Biochemist: Which surface of the target are we looking at for the binder to cover?

Structural biologist: A patch made mostly of loops, with some strand and helix, on a cupin fold metalloprotein of the WbuC family. All structures and outcomes here are computed, from predictions assessed at the interface, and none is measured.

Biochemist: The target sequence is: MIKITDKLMNTLSSKAKTSVRKRCNYNFHNSNSDCIQRFLNVAEPDTYVRSHKHENPDKIEIFLILKGRVLVIEFDDDGKITDHIILDSEKGNNGVEISPKTWHSFIVLKEGSVLYEIKEGPYIMETDKIFAEWAPEEGTKEAQKFNEKILSNLKIHLS

The starting minibinder, of 79 residues, is: RREAVRRMNRVAESLDDDNYQLFLLLAAETVAAGEPLDVADYAGNPEAADIVRFLGKFSQDEIRDGLRDAVRRMAGRLQ

Here is the predicted structure of the unmutated complex.
């Protein structure tokens, strides 16, 4: 039995706050070859997850909120928002499933946020993600402006 | 050569944080060695072996450029 506790999540949140990317994984699967990849994605508001899809191989992806607040966004091929939800277990928005071939990302709205992710495996680093051309590269000024524009368009404020 | 840096960066962006740090470490070790790392030396660590195999697709100069670009992105700055 592997337990997900406040102690574990708080330790991981401290790690995420000092990481370059302001996020970290805690993997429950044994290797990249596992057919079910399952992990905690622990992230801070400053993190930038470039909009991407899982295609060839196609993958279903599940996000469940355990702590904090996370905006999940889907886009069309032109980068226009087609759907969104603020995950917050205290308000009954507990999770989403993302279909294969769907452009998506998330924006962390509260410090110490924790997602439980489930994704089809195997994980192959060269083919796992297709990044959207309209989404800025990680580590750029444009990346932070991109997230700010999304929040502004949806009239959403950080906690 | 710019295409090689883009390929490396795309893979690096897809990695979780632990594997991203391992990618940077192995790229730095490859540059420091002046020659490709041997995949066989990492047989006990499949994640490292995969990264070493991927880096072996690039020249020393390309890996150095990719590492420099990654370090600049870690600092949160682009030129």
């Amino acid at each position: 039995m592997i337990k997900i506790t406040d102690k574990l999540m708080n330790t991981l949140s401290s790690k995420a706050k000092t990481s370059v990317r302001k996020r970290c994984n805690y993997n429950f699967h044994n290797s990249n070859s596992d057919c079910i990849q399952r992990f905690l994605n622990v992230a801070e508001p400053d993190t930038y997850v470039r909009s991407h899809k899982h295609e060839n191989p196609d993958k279903i992806e599940i996000f469940l909120i355990l702590k904090g607040r996370v905006l999940v966004i889907e886009f069309d091929d032109d980068g226009k928002i087609t759907d969104h939800i603020i995950l917050d277990s205290e308000k009954g928005n507990n999770g989403v499933e993302i279909s294969p071939k769907t452009w998506h990302s998330f924006i962390v709205l509260k410090e110490g946020s924790v997602l439980y992710e489930i994704k089809e495996g195997p994980y192959i680093m060269e083919t796992d993600k297709i990044f959207a051309e309209w989404a800025p590269e990680e580590g750029t000024k444009e990346a932070q402006k991109f997230n700010e524009k999304i929040l502004s368009n949806l009239k959403i404020h950080l906690s | 050569r710019r295409e090689a840096v883009r390929r490396m960066n795309r893979v690096a962006e897809s990695l979780d944080d632990d594997n991203y740090q391992l990618f940077l470490l192995l790229a730095a070790e490859t540059v420091a060695a002046g020659e490709p790392l041997d995949v066989a030396d990492y047989a006990g660590n499949p994640e490292a072996a995969d990264i070493v195999r991927f880096l072996g697709k690039f020249s020393q100069d390309e890996i150095r450029d990719g590492l420099r670009d990654a370090v600049r992105r870690m600092a949160g700055r682009l030129q």

Each mutant carries substitutions in the binder and is compared with the parent sequence, meaning the best design so far. Is the target predicted to be bound less tightly after F54K?

Structural biologist: Yes, less tightly. An aromatic ring in helix 3 gives way to a flexible, positive side chain. Neither the starting design nor this mutant docks reliably, so no contact explains the difference.

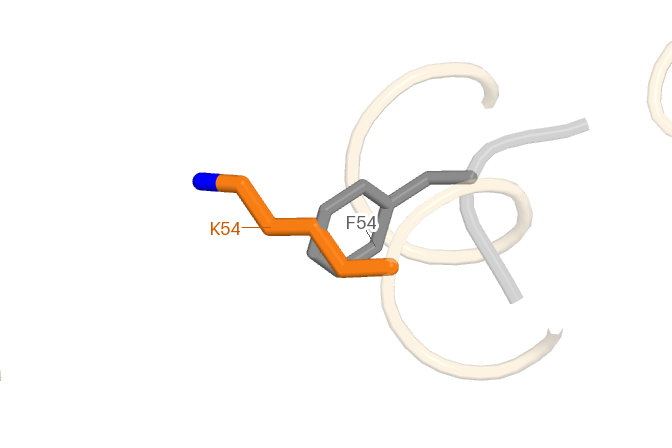
F54K, with the old side chain gray and the new one orange; target residues would be blue, but none is near enough to draw. Here and below, any dashes link polar atoms that lie close in one sampled model; some don't hold up in repeat predictions, and the text doesn't count them.

Biochemist: Does L78Y compromise predicted binding relative to the parent sequence?

Structural biologist: Yes, it compromises it. Tyrosine puts a larger, more polar group near the end of helix 4, and the binder's placement stays uncertain.

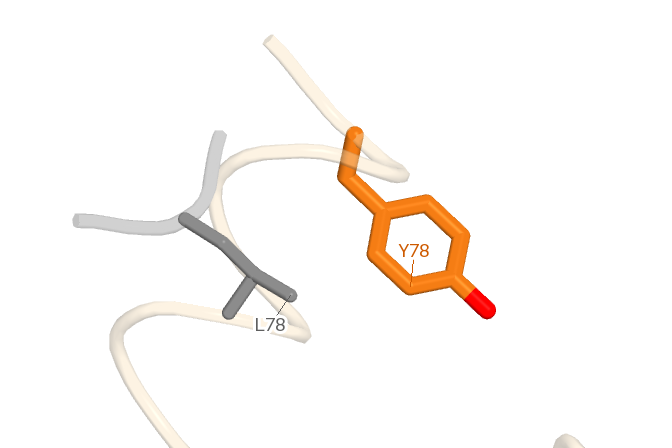
L78Y, with no target residue near enough to draw.

Biochemist: Is the E13D/D17E/R77K mutant expected to bind more tightly or more loosely?

Structural biologist: More loosely. These substitutions, in helices 1, 2 and 4, preserve every charge while altering reach and shape. There is no dependable interface to interpret.

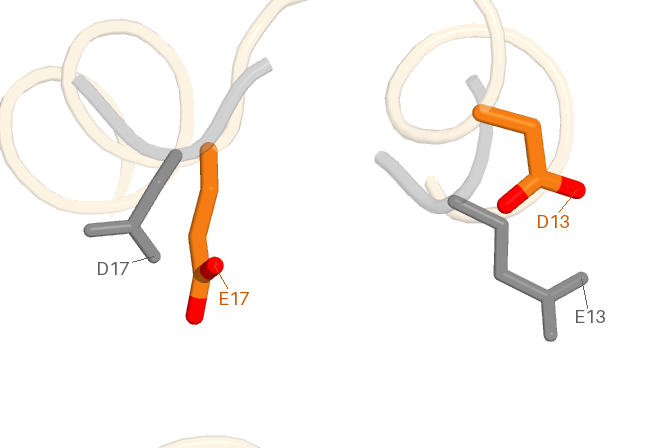
E13D and D17E, with no target residue within drawing range.

Biochemist: After L15W/I51Y/F54N, does the modelled binder attach better?

Structural biologist: No, less well. The loop after helix 1 gains a bulky ring, while helix 3 gains a tyrosine and loses its phenylalanine. The docking is too uncertain to single one out.

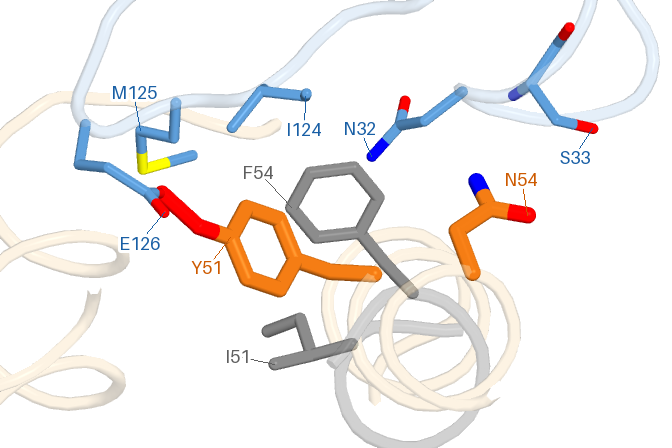
F54N and I51Y, with target Asn32, Ser33, Ile124, Met125 and Glu126.

Biochemist: Will the predicted grip weaken with D17K/Y20F/L78Y?

Structural biologist: Yes, it weakens. Helix 2 has a charge reversed and a hydroxyl removed, alongside the helix 4 tyrosine tried earlier. The binder still finds no definite site.

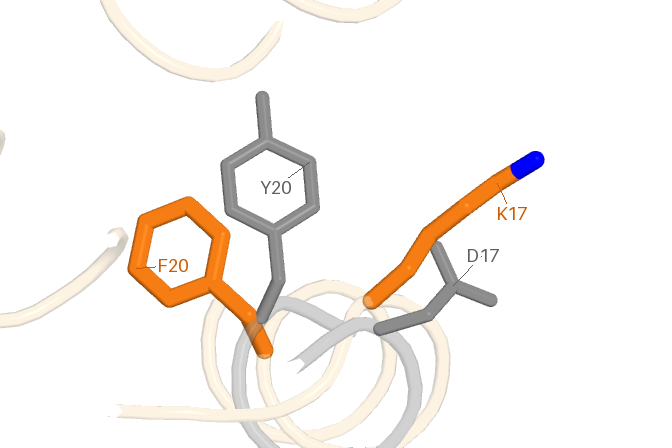
D17K and Y20F, with no target residue close enough to show.

Biochemist: Does V11R/A12D/S14F hurt computed binding?

Structural biologist: Yes, it hurts. Helix 1 takes on opposite charges and a ring where it had fairly small side chains. Without a trustworthy complex, the cause remains open.

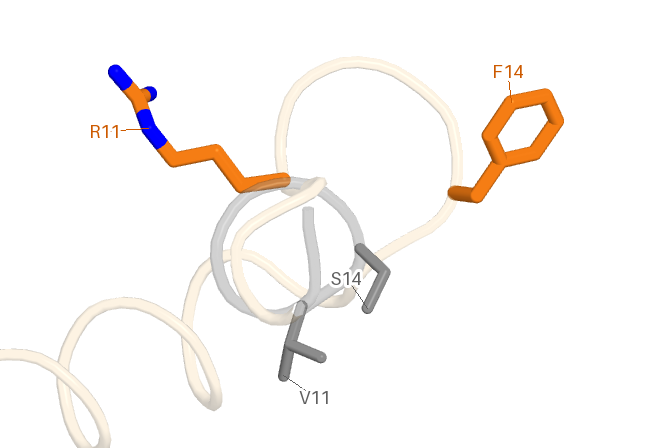
S14F and V11R, with no target residue in range.

Biochemist: Is E13R/I51T/K57L predicted to be tighter or looser than the parent sequence?

Structural biologist: Looser. Position 13 turns from negative to positive, and helix 3 loses both a hydrophobic isoleucine and a charged lysine. Again the orientation is unresolved.

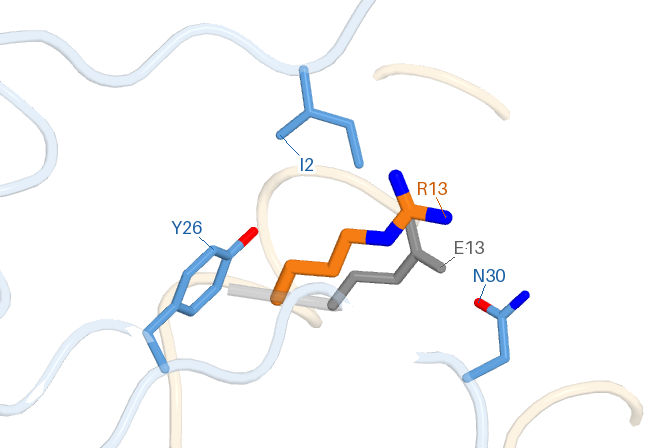
E13R, with target Ile2, Tyr26 and Asn30.

Biochemist: Is attachment expected to improve with A12E/R73K/R77M?

Structural biologist: No, it worsens. Helix 1 gains an acid and helix 4 gives up two arginines, making the binder more negative. No reliable contacts link that to the outcome.

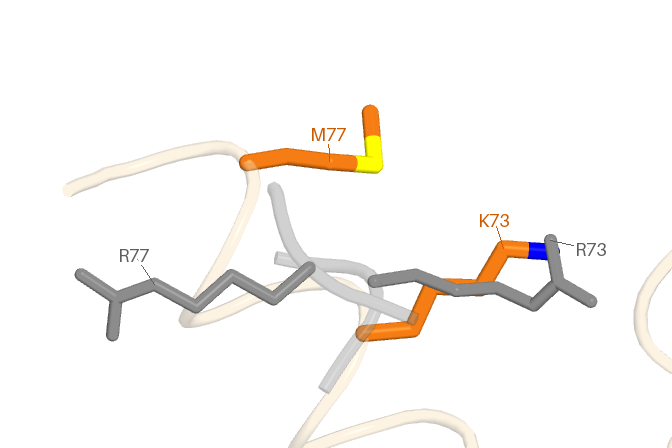
R77M and R73K, with no target residue near enough to draw.

Biochemist: Is the modelled target held less tightly after R10M/L15V/L78M?

Structural biologist: Yes, less tightly. Helix 1 loses a positive charge, the following loop gets a shorter side chain, and helix 4 a more flexible one. The docking remains undecided.

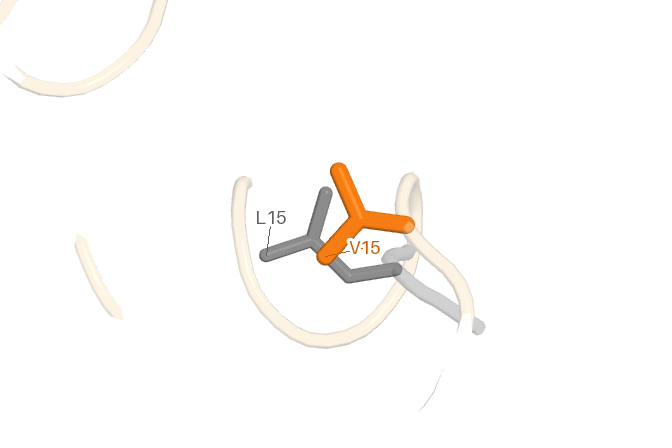
L15V, with no target residue within drawing range.

Biochemist: Does V11F set predicted binding back?

Structural biologist: Yes, it does. This helix 1 position stays hydrophobic but grows considerably, and neither version has a credible interface to explain the loss.

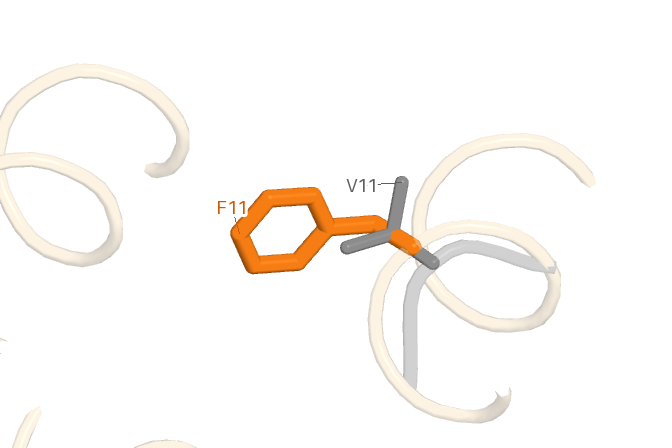
V11F, with no target residue close enough to show.

Biochemist: Is the N9Q mutant expected to bind more tightly or more loosely?

Structural biologist: More tightly, and it becomes the parent sequence. The binder now has a well-defined position, with Gln9 in helix 1 just grazing target Glu137 and Glu138. So faint a contact hardly explains the gain. Glutamine keeps the amide, reaches farther and suits a helix better than asparagine, so it may help by steadying helix 1.

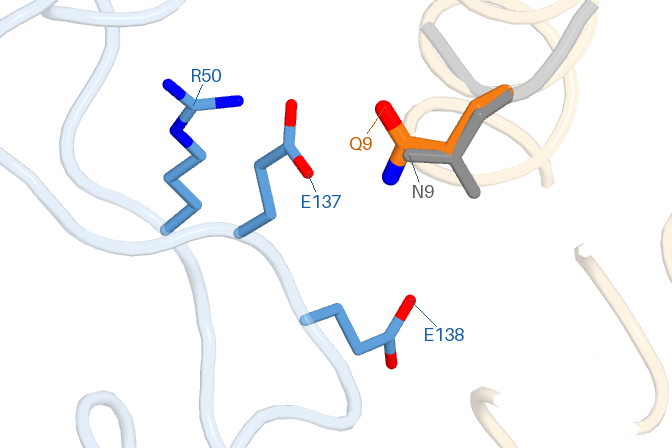
N9Q, with target Arg50, Glu137 and Glu138.

Biochemist: With E13S/F54W/R77Y, does the modelled binder attach better than before?

Structural biologist: No, less well, and its placement becomes uncertain. In the parent sequence, Glu13 forms a salt bridge with target Arg50, lies against Phe131 and hydrogen bonds to the backbone of Glu138, despite that residue's like charge. Serine has neither the charge nor the reach. But the mutant also replaces Phe54, which rests on target Met125 and Glu126, and Arg77, which hydrogen bonds to the backbone of target Val20. Any of these could matter.

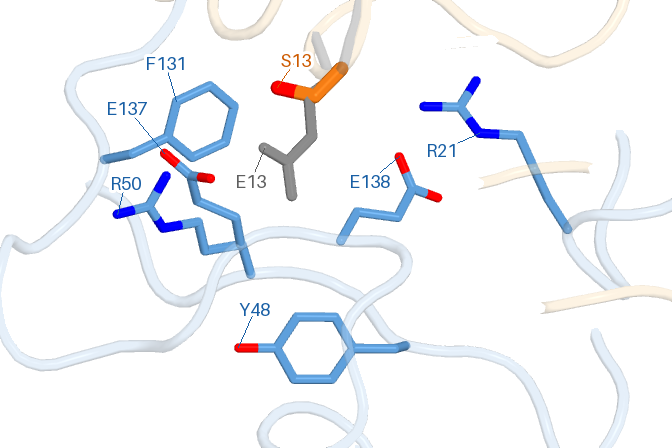
E13S overlaid on the parent complex, with target Arg21, Tyr48, Arg50, Phe131, Glu137 and Glu138.

Biochemist: Will predicted binding be less tight after D18W/F54K/G76H?

Structural biologist: Yes, far less tight, with no reliable docking. Tryptophan cannot reproduce the salt bridge from binder Asp18 to target Lys15, and lysine removes the ring that covers target Met125. Binder Gly76 has no consistent contact to lose. The first two substitutions are plausible causes, though neither is isolated here.

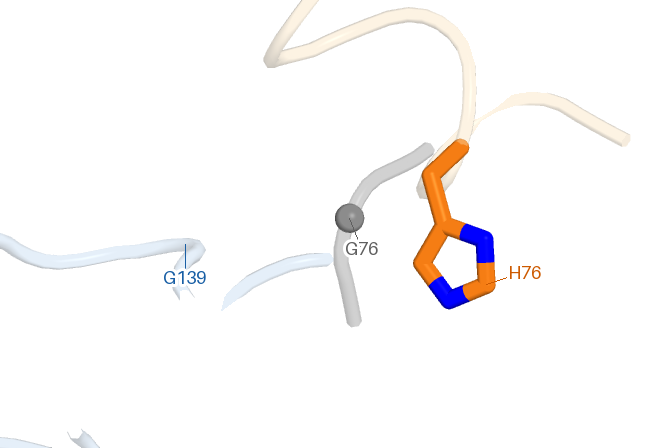
G76H overlaid on the parent complex, with target Gly139.

Biochemist: Does R68D/G76L/R77L compromise predicted binding?

Structural biologist: No, it's a large improvement, and all three carry forward. In helix 4, Leu76 reaches target Gly139, where glycine made no lasting contact. Leu77 gives up arginine's hydrogen bond to target Val20, but nestles against that valine, Glu138 and Gly139. Position 68 has no steady partner before or after. Elsewhere, binder Gln9 settles against target Glu137, Arg73 against Gly139, and Leu78 against Val20.

Biochemist: Why might leucine suit that surface?

Structural biologist: Valine is nonpolar, and glycine leaves its backbone accessible, so a leucine can fit closely against both. Replacing the binder's glycine may also stiffen helix 4. Those are inferences, and the credit belongs to the whole set.

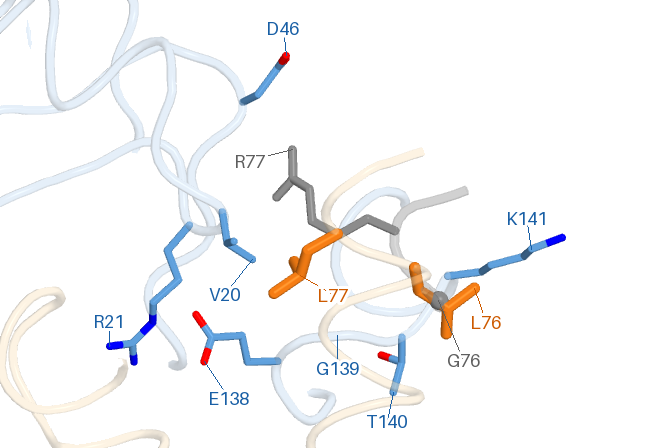
R77L and G76L, with target Val20, Arg21, Glu138, Gly139, Thr140 and Lys141.

Biochemist: Is V11R/L15I/F54L expected to bind more tightly or more loosely than this parent sequence?

Structural biologist: Far more loosely, and the defined docking disappears. Binder Val11 and Phe54 both lie against target Met125 and Glu126. Binder Leu15 touches Met125 and Tyr123, and its backbone hydrogen bonds to target Arg21. All three substitutions therefore alter the nonpolar cluster around Met125, adding a charge, shifting a branch and removing a ring. That probably spoils the fit, even with target Glu126 nearby for the arginine.

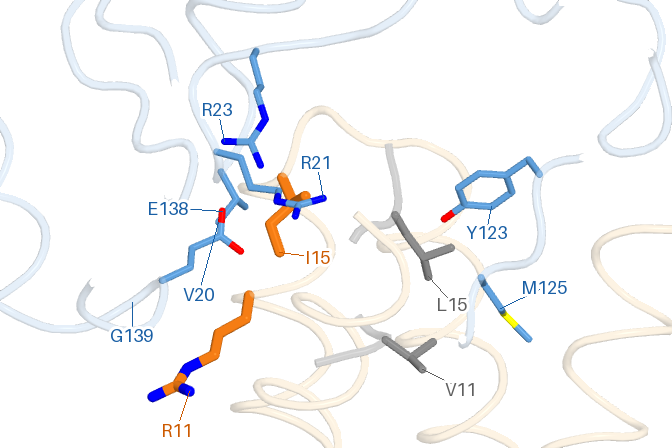
L15I and V11R overlaid on the parent complex, with target Val20, Arg21, Arg23, Tyr123 and Met125.

Biochemist: After F54H alone, is the binder predicted to attach better?

Structural biologist: No, far less well. The contacts of Phe54 with target Met125 and Glu126 give way to an uncertain complex, and this time one substitution is responsible. Histidine is aromatic, but smaller and more polar. Mutants with lysine, asparagine, tryptophan or leucine here also fare worse, mostly alongside other substitutions, which suggests that phenylalanine's shape and nonpolar face both matter.

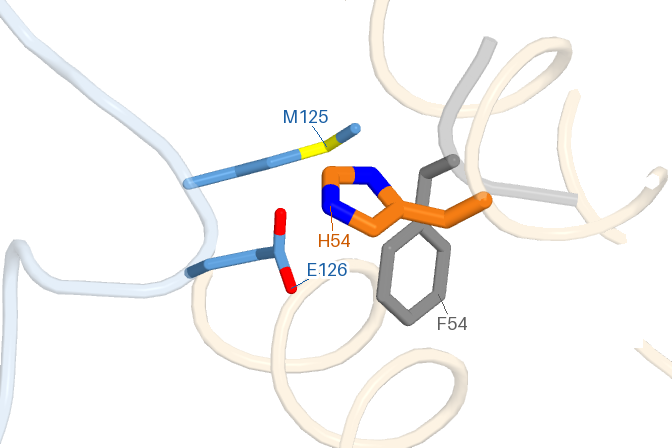
F54H overlaid on the parent complex, with target Met125 and Glu126.

Biochemist: Will the target be bound less tightly in the prediction after R10N/V11I/E35R?

Structural biologist: No, more tightly, so this becomes the parent sequence. Binder Arg10 lies against target Phe131 but close to the likewise positive Arg50. Neutral Asn10 only brushes them, plausibly easing the repulsion. Ile11 keeps valine's contacts with target Met125 and Glu126 using a slightly larger nonpolar group. Position 35, in a loop, has no regular partner either way.

The gain, which can't be assigned to one substitution, comes despite losses. Binder Arg7 drops its salt bridge to target Glu126, Ser14 its hydrogen bond to the Met125 backbone, and Leu15 its contact with Tyr123.

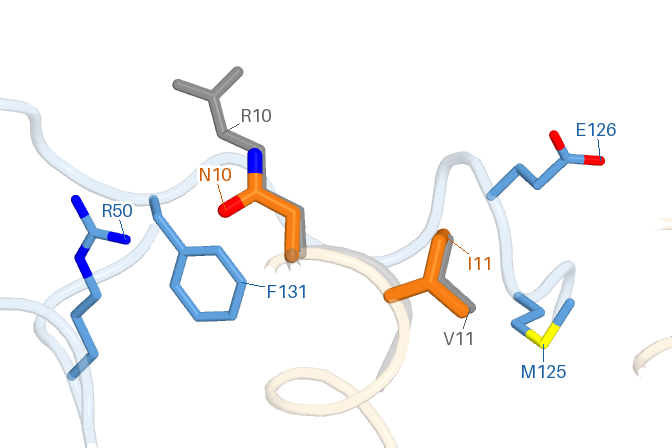
V11I and R10N, with target Arg50, Met125, Glu126 and Phe131.

Biochemist: Does N10D/L76H/L77R compromise computed binding?

Structural biologist: Yes, severely, although new polar contacts form. Asp10 makes a salt bridge with target Arg50 and meets Phe131. His76 shifts from leucine's partners, target Gly139 and Thr140, to Thr140 and Lys141, hydrogen bonding to the latter's backbone. Arg77 still touches target Val20 and Gly139, and adds a salt bridge to Glu138 and hydrogen bonds to the backbones of Val20 and Arg21. Binder Ala12 and Ser14 gain contacts too.

Meanwhile, binder Gln9 loses target Glu137, Asp17 its hydrogen bond to Ser19, and Leu78 its hold on Val20. Polar groups must shed water to pair up, so the new bonds may not repay the lost leucine packing. The contacts alone don't settle it.

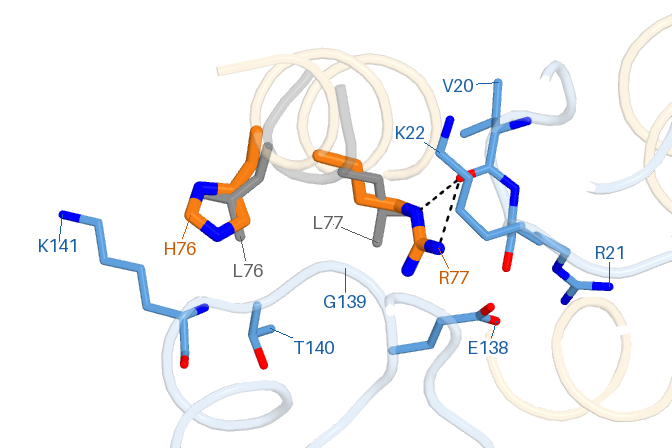
L77R and L76H, with target Val20, Arg21, Glu138, Gly139, Thr140 and Lys141.

Biochemist: Which design is best overall?

Structural biologist: The one carrying N9Q/R10N/V11I/E35R/R68D/G76L/R77L. It has a confidently modelled interface and is predicted to bind far better than the start.

Its sequence is: RREAVRRMQNIAESLDDDNYQLFLLLAAETVAAGRPLDVADYAGNPEAADIVRFLGKFSQDEIRDGLDDAVRRMALLLQ

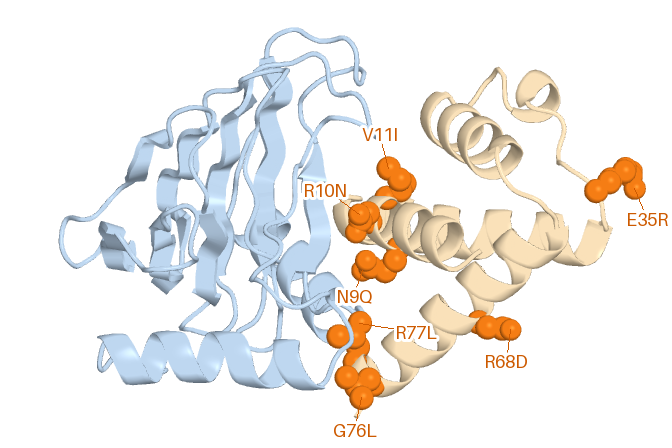
The whole final complex, with the target pale blue, the binder pale orange and side chains that differ from the start as orange spheres.

Biochemist: So what does this target want from a binder?

Structural biologist: The predictions favor nonpolar cover for two areas. Around target Met125, that means Phe54, Leu15 and a branched hydrophobic residue such as Ile11. Across target Val20 and the loop from Glu138 to Thr140, it means Leu76 and Leu77, with Met74 and Leu78 also meeting the valine.

They also favor Gln9 beside target Glu137, a neutral residue at 10, and complementary charges: binder Glu13 with target Arg50, Asp18 with Lys15, Lys57 with Glu126, and Arg73 with Glu137. The backbones of binder Glu13 and Leu15 hydrogen bond to target Arg21, and that of Ser14 to target Lys129. Most of these preferences rest on combined substitutions or modelled contacts, with Gln9 and Phe54 the best isolated.

The predictions argue most clearly against replacing Phe54. More tentatively, they argue against putting a charge at 10 or 11, removing the acids at 13 and 18, or trading the helix 4 leucines for polar residues, even when that adds hydrogen bonds and salt bridges.